The target, from DNA-directed RNA polymerase subunit beta of Nocardia fluminea, has the sequence: MTGRITMRAGLVGAVMMPIELAHRVRTTLDVRGVAPLPIIGHPRATMWTFLVRGDIVPVGDPAEVARLWAARVVVIRDGDIALPSPAPDPLMIRTWISPAISAFRPSGSVVLECARQCLAGQPRR

The starting binder, a nanobody (VHH), has the sequence: QVKLQESGGGLVQPGGSLRLSCASSVPVSRFYNMGWYRQAPGKQRELVAGIDKKGSTVYADSVKGRFTISRDDAKNTVFLQMNSLTTEDTAVYYCNAILVEGGDIDEYWGQGTQVTVSS

Modelled complex:
């Protein structure tokens, strides 16, 4: 097992979502000038994780909770967040899609709201 | 090597009840989220019900008040009690689980169990 680097969530949190939704969120936030976006890819799980500021409050509206759940959006406010290792990872467990090259983290609430907006624009079938 | 095994599907008359089970090869208390999705012929898969690590639940509007999700940690199983079934509930029901440990995220699906509601 290659070396594993983790950080404890708190001031920094995570918003995880399937790659298809994550692409739409990244594109939308880029257009809005919210950059850089540190993003970790999980190729085996087909998920991306946005590293964010830990400012997400619990969602009070049950319908929005259900919508995020159905979209497989996962919000991490505490616990560990695994970062890609600098050592080679032939299993491709974690990789940088967009590296964290500075201390900047986008607002978690902004990323989550962008995800909600992207889902609301999807066809209802 | 997490594996999810659904059971409890079958044929039932309208107004009837079924209880679906999703047995896990690992303690269900480890999962961040577990839930049930369903897919009817020609339709997209949709969330039916979910239960998180703390026991909080969510339900699709179409099943609210009729279905109950529950978790039994001792049996490593999540249940879906389905009451007052209608023909619109006919679908393949899938168990889903999301595991978030050590900062990794993994998603698991069962093979599905058929529920058919017809007179």
């Amino acid at each position: 097992m290659t070396g594993r680097i983790t950080m404890r969530a708190g001031l920094v949190g995570a918003v995880m979502m399937p790659i298809e939704l994550a692409h739409r969120v990244r594109t939308t936030l880029d257009v809005r000038g919210v950059a850089p976006l540190p993003i970790i890819g999980h190729p085996r799980a087909t998920m991306w994780t946005f590293l964010v500021r830990g400012d997400i409050v619990p969602v009070g509206d049950p319908a929005e909770v259900a919508r995020l759940w159905a979209a497989r959006v996962v919000v991490i406010r505490d616990g560990d967040i695994a970062l890609p290792s600098p050592a080679p990872d032939p299993l491709m467990i974690r990789t940088w899609i967009s590296p964290a090259i500075s201390a900047f983290r986008p607002s978690g609430s902004v990323v989550l709201e962008c995800a909600r907006q992207c889902l609301a624009g999807q066809p209802r079938r | 090597q997490v594996k999810l095994q659904e059971s409890g599907g079958g044929l039932v008359q309208p107004g009837g009840s079924l209880r679906l089970s999703c047995a896990s090869s690992v303690p269900v208390s480890r999962f961040y989220n577990m839930g049930w999705y369903r897919q009817a012929p020609g339709k997209q898969r949709e969330l039916v019900a979910g239960i998180d690590k703390k026991g909080s639940t969510v339900y699709a509007d179409s099943v609210k008040g009729r279905f109950t999700i529950s978790r039994d940690d001792a049996k490593n199983t999540v249940f879906l009690q389905m009451n007052s079934l209608t023909t619109e509930d006919t679908a393949v029901y899938y168990c889903n689980a999301i595991l978030v440990e050590g900062g990794d995220i993994d998603e698991y699906w069962g093979q599905g169990t058929q529920v058919t509601v017809s007179s």

Numbering runs sequentially along each chain, without an antibody scheme. At one end of the site, a target helix presents Trp69 to binder Asn33, Tyr37, Leu47, Asp52 and Val58. Binder Tyr32, Ile98 and Val100 rest on the target strand from Val74 to Ile76, and binder Ile105 covers target Met16, His42 and Val74. In CDR3, Asp104 and Glu107 form salt bridges with target Arg94 and Arg72, respectively. All structures and binding outcomes here come from computation, not experiment.

The first candidate makes two CDR3 mutations, G102S and E107R, and they sharply lower predicted affinity. Originally, Gly102 makes a backbone hydrogen bond to target Arg4, and Glu107 pairs with target Arg72. The variant cannot be placed reliably, so its contacts are unknown. Repulsion between Arg107 and Arg72 is plausible, but the mutations are not tested apart.

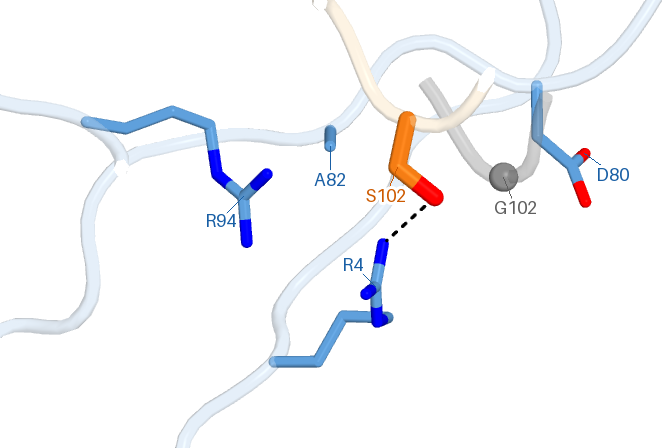
G102S is shown with target Arg4, Asp80, Ala82 and Arg94, with the old side chain gray, the new one orange and target residues blue. Dashes in these pictures mark polar contacts in a single prediction; the text counts only contacts that most of the models share.

In the N33V variant, modelled recognition of the target is poorer. This CDR1 position lies against target Trp69 as either asparagine or valine, but binder Ile105 loses contact with target Val74. The branched valine may shift how the loops sit.

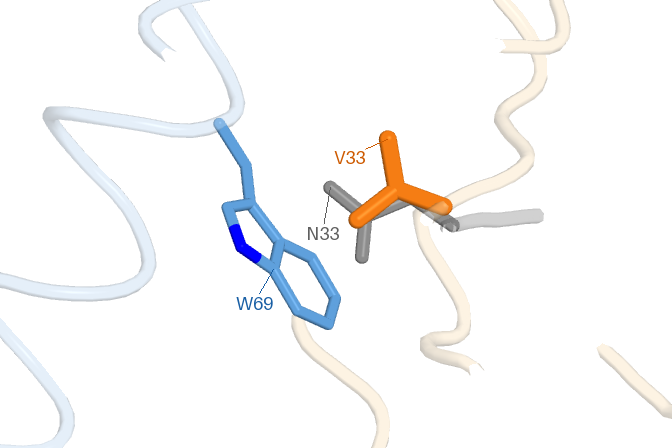
N33V is shown beside target Trp69.

The computed interaction between the target and the S56K variant benefits. Ser56, in CDR2, has no consistent partner, and lysine only grazes target Trp69, while binder Tyr32 loses contact with target Ile76. These contacts do not explain the gain. The candidate becomes the parent sequence, on which further mutations are made and judged.

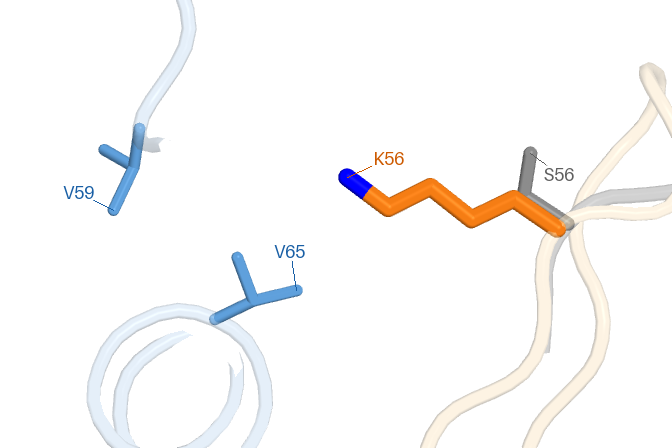
S56K is shown with target Val59 and Val65.

With V58Y in CDR2, the nanobody ends up a weaker predicted binder. Valine touches target Ala66 and Trp69, whereas tyrosine keeps only Trp69. Binder Ile98 also leaves target Arg72 and Val74, and binder Ile105 leaves target His42, suggesting that a large ring against the helix displaces CDR3.

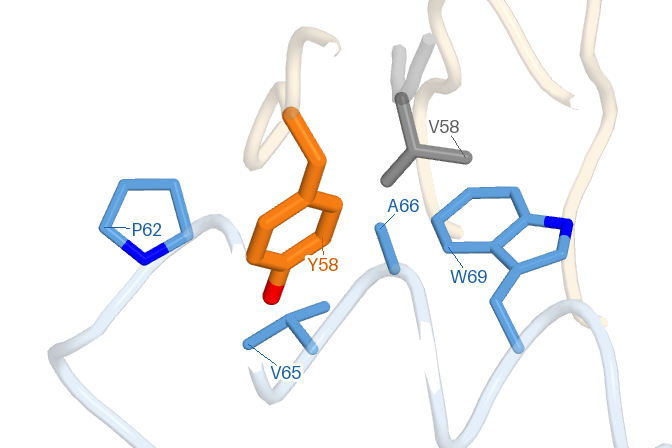
V58Y is shown with target Pro62, Val65, Ala66 and Trp69.

Combining G50Y in CDR2 with D104E in CDR3 greatly lowers expected affinity. In the parent sequence, Gly50 sits at the edge of target Trp69, and Asp104 forms salt bridges with target Arg4 and Arg94. No dependable bound structure emerges for the variant. Tyrosine could crowd the tryptophan, or the longer glutamate could misplace its charge.

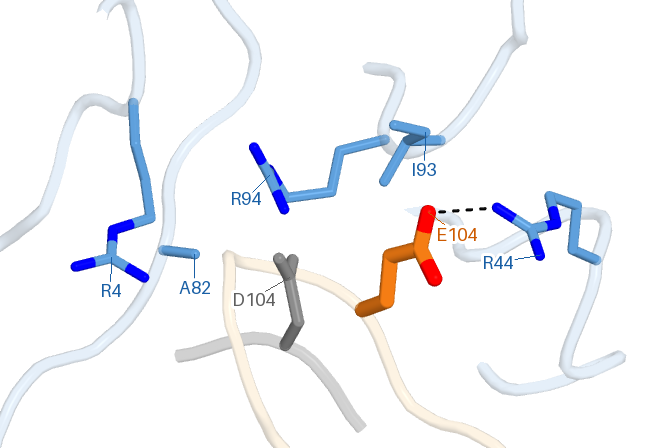
D104E is shown with target Arg4, Arg44 and Arg94.

In the candidate carrying Y32I, V58W and E107Y, one mutation per CDR, predicted recognition is far poorer. Its position on the target is uncertain. The mutations remove the aromatic ring lying on target Val74, add bulk beside target Ala66 and Trp69, and take away the charge paired with target Arg72. Any of these could contribute.

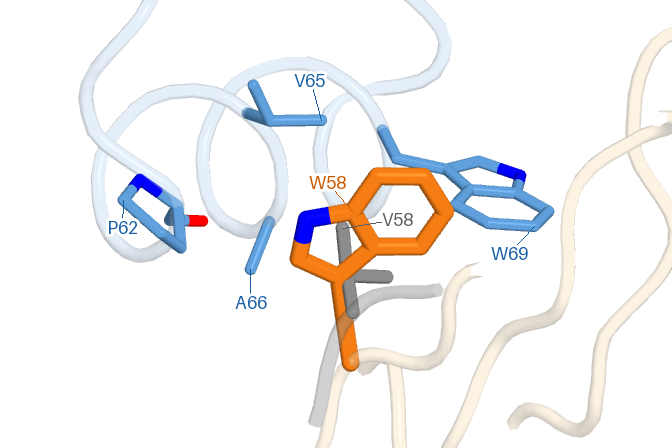
V58W is shown with target Pro62, Val65, Ala66 and Trp69.

The modelled interaction is essentially unaffected by G102R. Glycine at this CDR3 position only skims target Arg4, Thr6, Asp80 and Ala82. Arginine lies against Arg4 and makes a backbone hydrogen bond to it, while binder Trp109 gains contact with target Arg72. Bringing positive charges together may cancel the added packing, and the parent sequence stands.

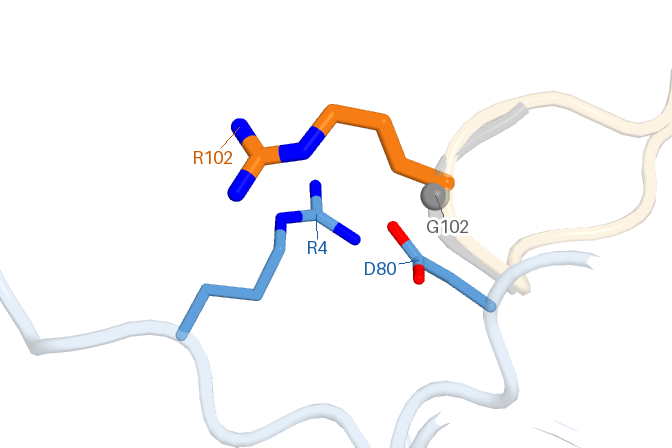
G102R is shown with target Arg4 and Asp80.

Swapping in G102L and G103A leaves a weaker predicted binder. Leu102 rests on target Arg4 and makes a backbone hydrogen bond with target Ala82. Ala103 meets target Ile81 but lacks the backbone bond from Gly103 to target Asp80. Binder Asp104 loses its salt bridge to Arg4, and binder Ile98 leaves target Arg72 and Val74. Replacing both flexible glycines may distort CDR3.

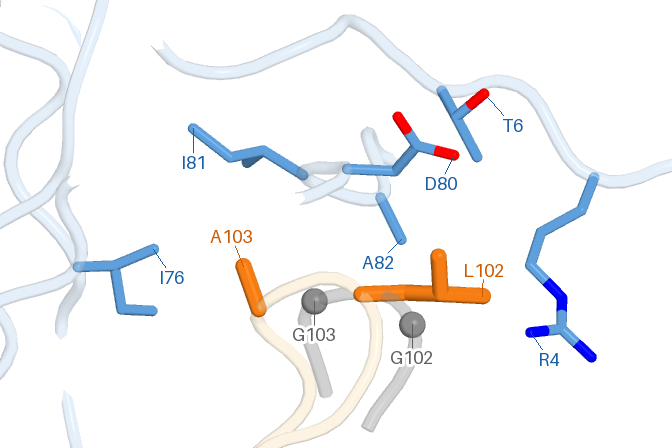
G102L and G103A are shown with target Arg4, Asp80, Ile81 and Ala82.

Together, D52N in CDR2 and I105P in CDR3 raise predicted affinity. Asn52 keeps the aspartate's contact with target Trp69, without the charge. Pro105 retains the isoleucine's contacts with target Met16, His42 and Met47 but gives up Val74. Binder Val100 now reaches Met16, and binder Asp104 settles against target Arg94. Proline may steady the loop, and a neutral amide may better suit the tryptophan, though neither effect is isolated. Both mutations enter the parent sequence.

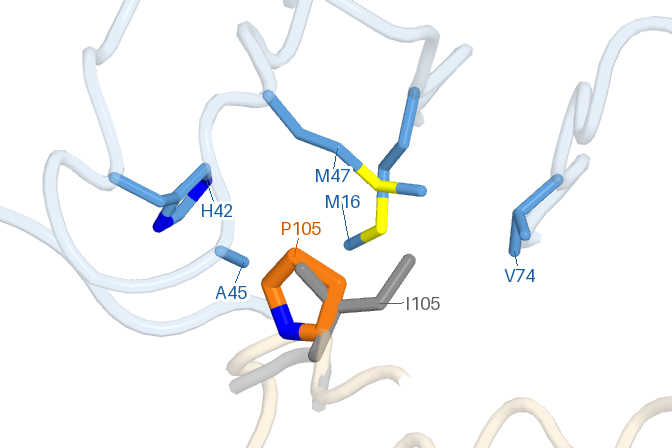
I105P is shown with target Met16, His42, Met47 and Val74.

In the variant with N33M and E107D, computed recognition is intact but no better. Position 33 trades contact with target Trp69 for target Arg72. The shorter Asp107 preserves the glutamate's packing and salt bridge with Arg72, which binder Trp109 now touches too. Either acid appears able to reach this arginine. The candidate is not adopted.

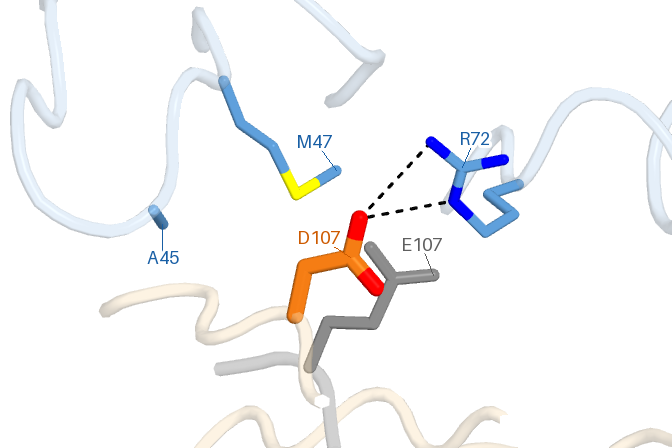
E107D is shown with target Ala45, Met47 and Arg72.

With N33R, G102R and E107D combined, the predicted interaction benefits. Arg33 stays on target Trp69 and adds a hydrogen bond to the backbone of target Val73. Arg102 lies against target Arg4 despite their like charges, replacing the glycine's backbone hydrogen bond. Asp107 keeps the salt bridge to target Arg72, while binder Trp109 takes over its packing there. Arginine's reach and donor groups plausibly help at position 33, but N33R is never tested alone. All three mutations are carried forward.

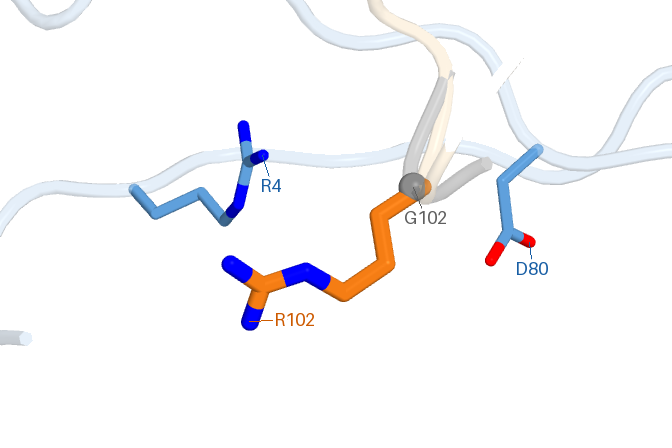
G102R is shown beside target Arg4 and Asp80.

Given I51L in CDR2 with G103L and D104Y in CDR3, the nanobody ends up a much weaker modelled binder. Position 51 remains peripheral to target Trp69. Leu103 replaces the glycine's light contacts with packing on target Arg4 and Ala82 and a backbone hydrogen bond to target Arg94. Tyr104 spreads over target His42, Met92, Ile93 and Arg94. However, the salt bridges to Arg4 and Arg94 disappear, and binder Pro105 leaves target His42 and Met47. The new packing seems a poor exchange for these losses.

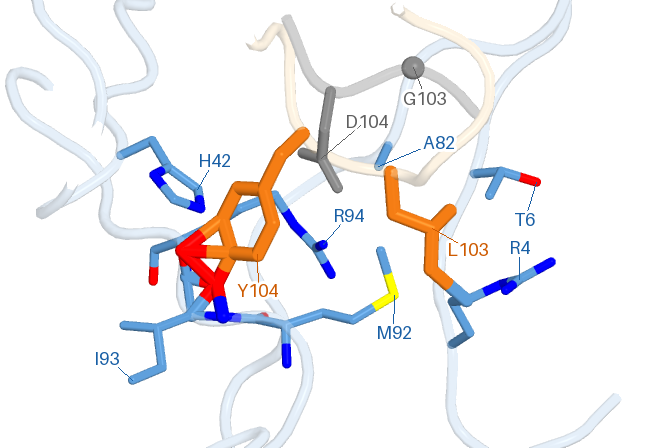
G103L and D104Y are shown with target Arg4, His42, Ala82 and Arg94.

The mutations K56R and P105L steeply lower expected affinity. Where Lys56 only brushes the target, Arg56 hydrogen bonds to the backbone of target Val59 and rests on target Val65. Leu105 keeps target Met16 and Met47 but exchanges His42 for Val74. Binder Tyr37, Ile98 and Arg102 lose packing on target Ala70, Arg72 and Arg4, respectively, suggesting a broad shift that either mutation could cause.

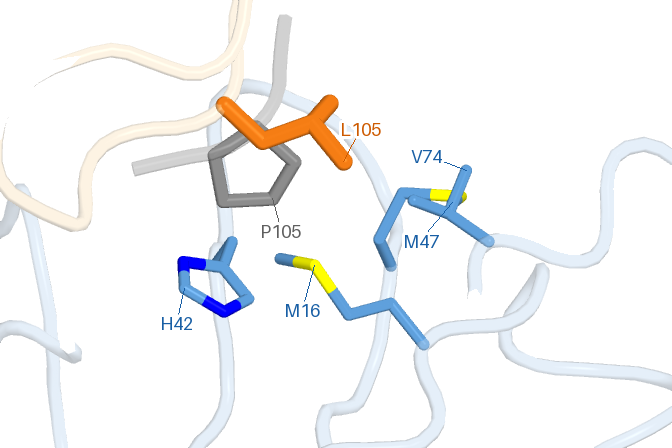
P105L is shown with target Met16, His42, Met47 and Val74.

In the CDR3 variant with N96R, I98M and D107M, predicted recognition is far poorer. All three positions face target Arg72. Arg96 puts a positive charge near it in place of a neutral amide, Met98 lets go of it while keeping target Val74, and Met107 cannot form the salt bridge. Binder Trp109 also leaves Arg72, and binder Tyr37 loses its hydrogen bond to target Trp69. Reversing the charge around Arg72 is a likely cause.

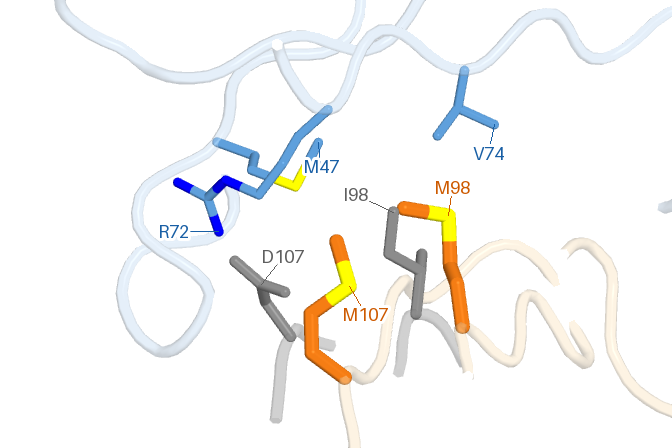
I98M and D107M are shown with target Met47, Arg72 and Val74.

The computed interaction between the target and the Y59F variant is largely unchanged. Either ring at this CDR2 position makes only glancing contact with target Ala66, so the hydroxyl appears to contribute little. The parent sequence keeps tyrosine.

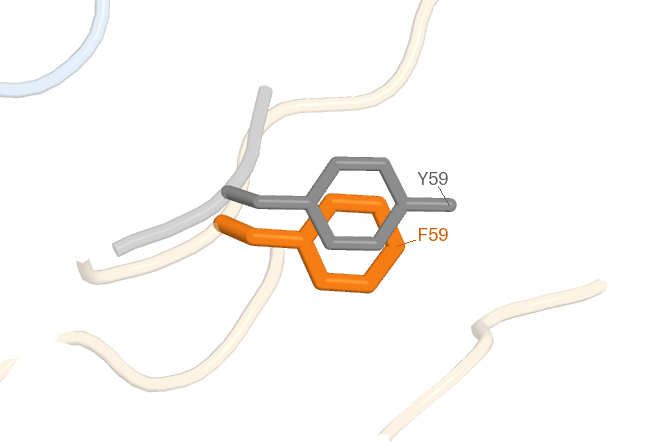
Y59F is shown with no target residue near enough to draw.

Introducing R33Y in CDR1 with N52D and K53N in CDR2 gives a weaker predicted binder. Tyr33 still lies on target Trp69, but hydrogen bonds to that residue's backbone instead of to target Val73. Position 52 stays against Trp69, and position 53 has no lasting contact in either form. Losing the Val73 bond or returning a negative charge beside the tryptophan could account for the decline.

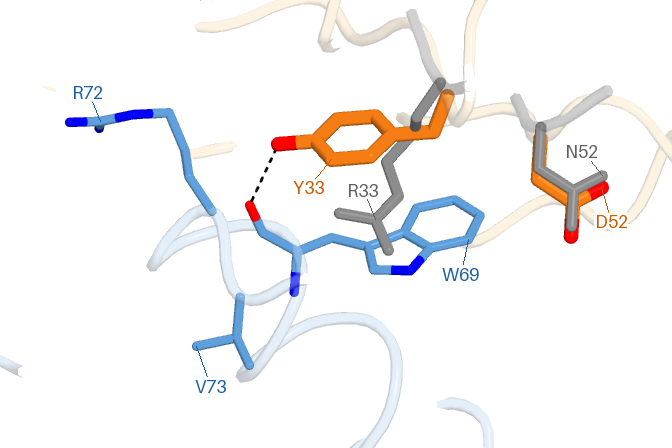
R33Y and N52D are shown with target Trp69, Arg72 and Val73.

The best design overall carries N33R, D52N, S56K, G102R, I105P and E107D. Its interface is modelled with confidence, and it is predicted to bind far better than the starting nanobody. Its sequence is: QVKLQESGGGLVQPGGSLRLSCASSVPVSRFYRMGWYRQAPGKQRELVAGINKKGKTVYADSVKGRFTISRDDAKNTVFLQMNSLTTEDTAVYYCNAILVERGDPDDYWGQGTQVTVSS

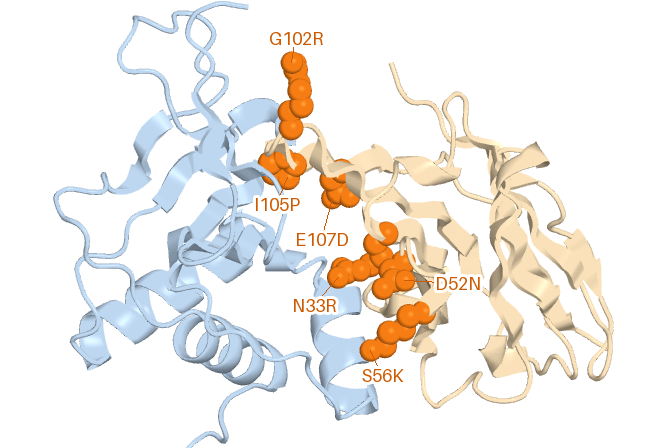
The final complex is shown with the target pale blue, the binder pale orange and side chains that differ from the start as orange spheres.

The predictions favor a binder that encloses target Trp69 without crowding it. On the binder, this means a compact Val58, a hydrophobic Leu47, a neutral Asn52, a hydrogen-bonding Tyr37 and a long donor such as Arg33 that also reaches the target Val73 backbone. Binder Tyr32 and Ile98 supply nonpolar cover for target Val74, and Pro105 fits against target Met16, His42 and Met47. Lysine is preferred to serine at binder position 56, for no clear structural reason.

The predictions also favor acidic partners for the target's arginines: binder Asp104 for Arg4 and Arg94, and aspartate or glutamate at binder position 107 for Arg72. Arginine at binder position 102 and phenylalanine at 59 are tolerated, whereas valine at 33 and tyrosine at 58 are each disfavored. Combined mutations further argue against removing either acid, adding positive charge at 96 or 107, or replacing Gly50 or Gly103. New local contacts appear not to pay when they come at the cost of established ones elsewhere.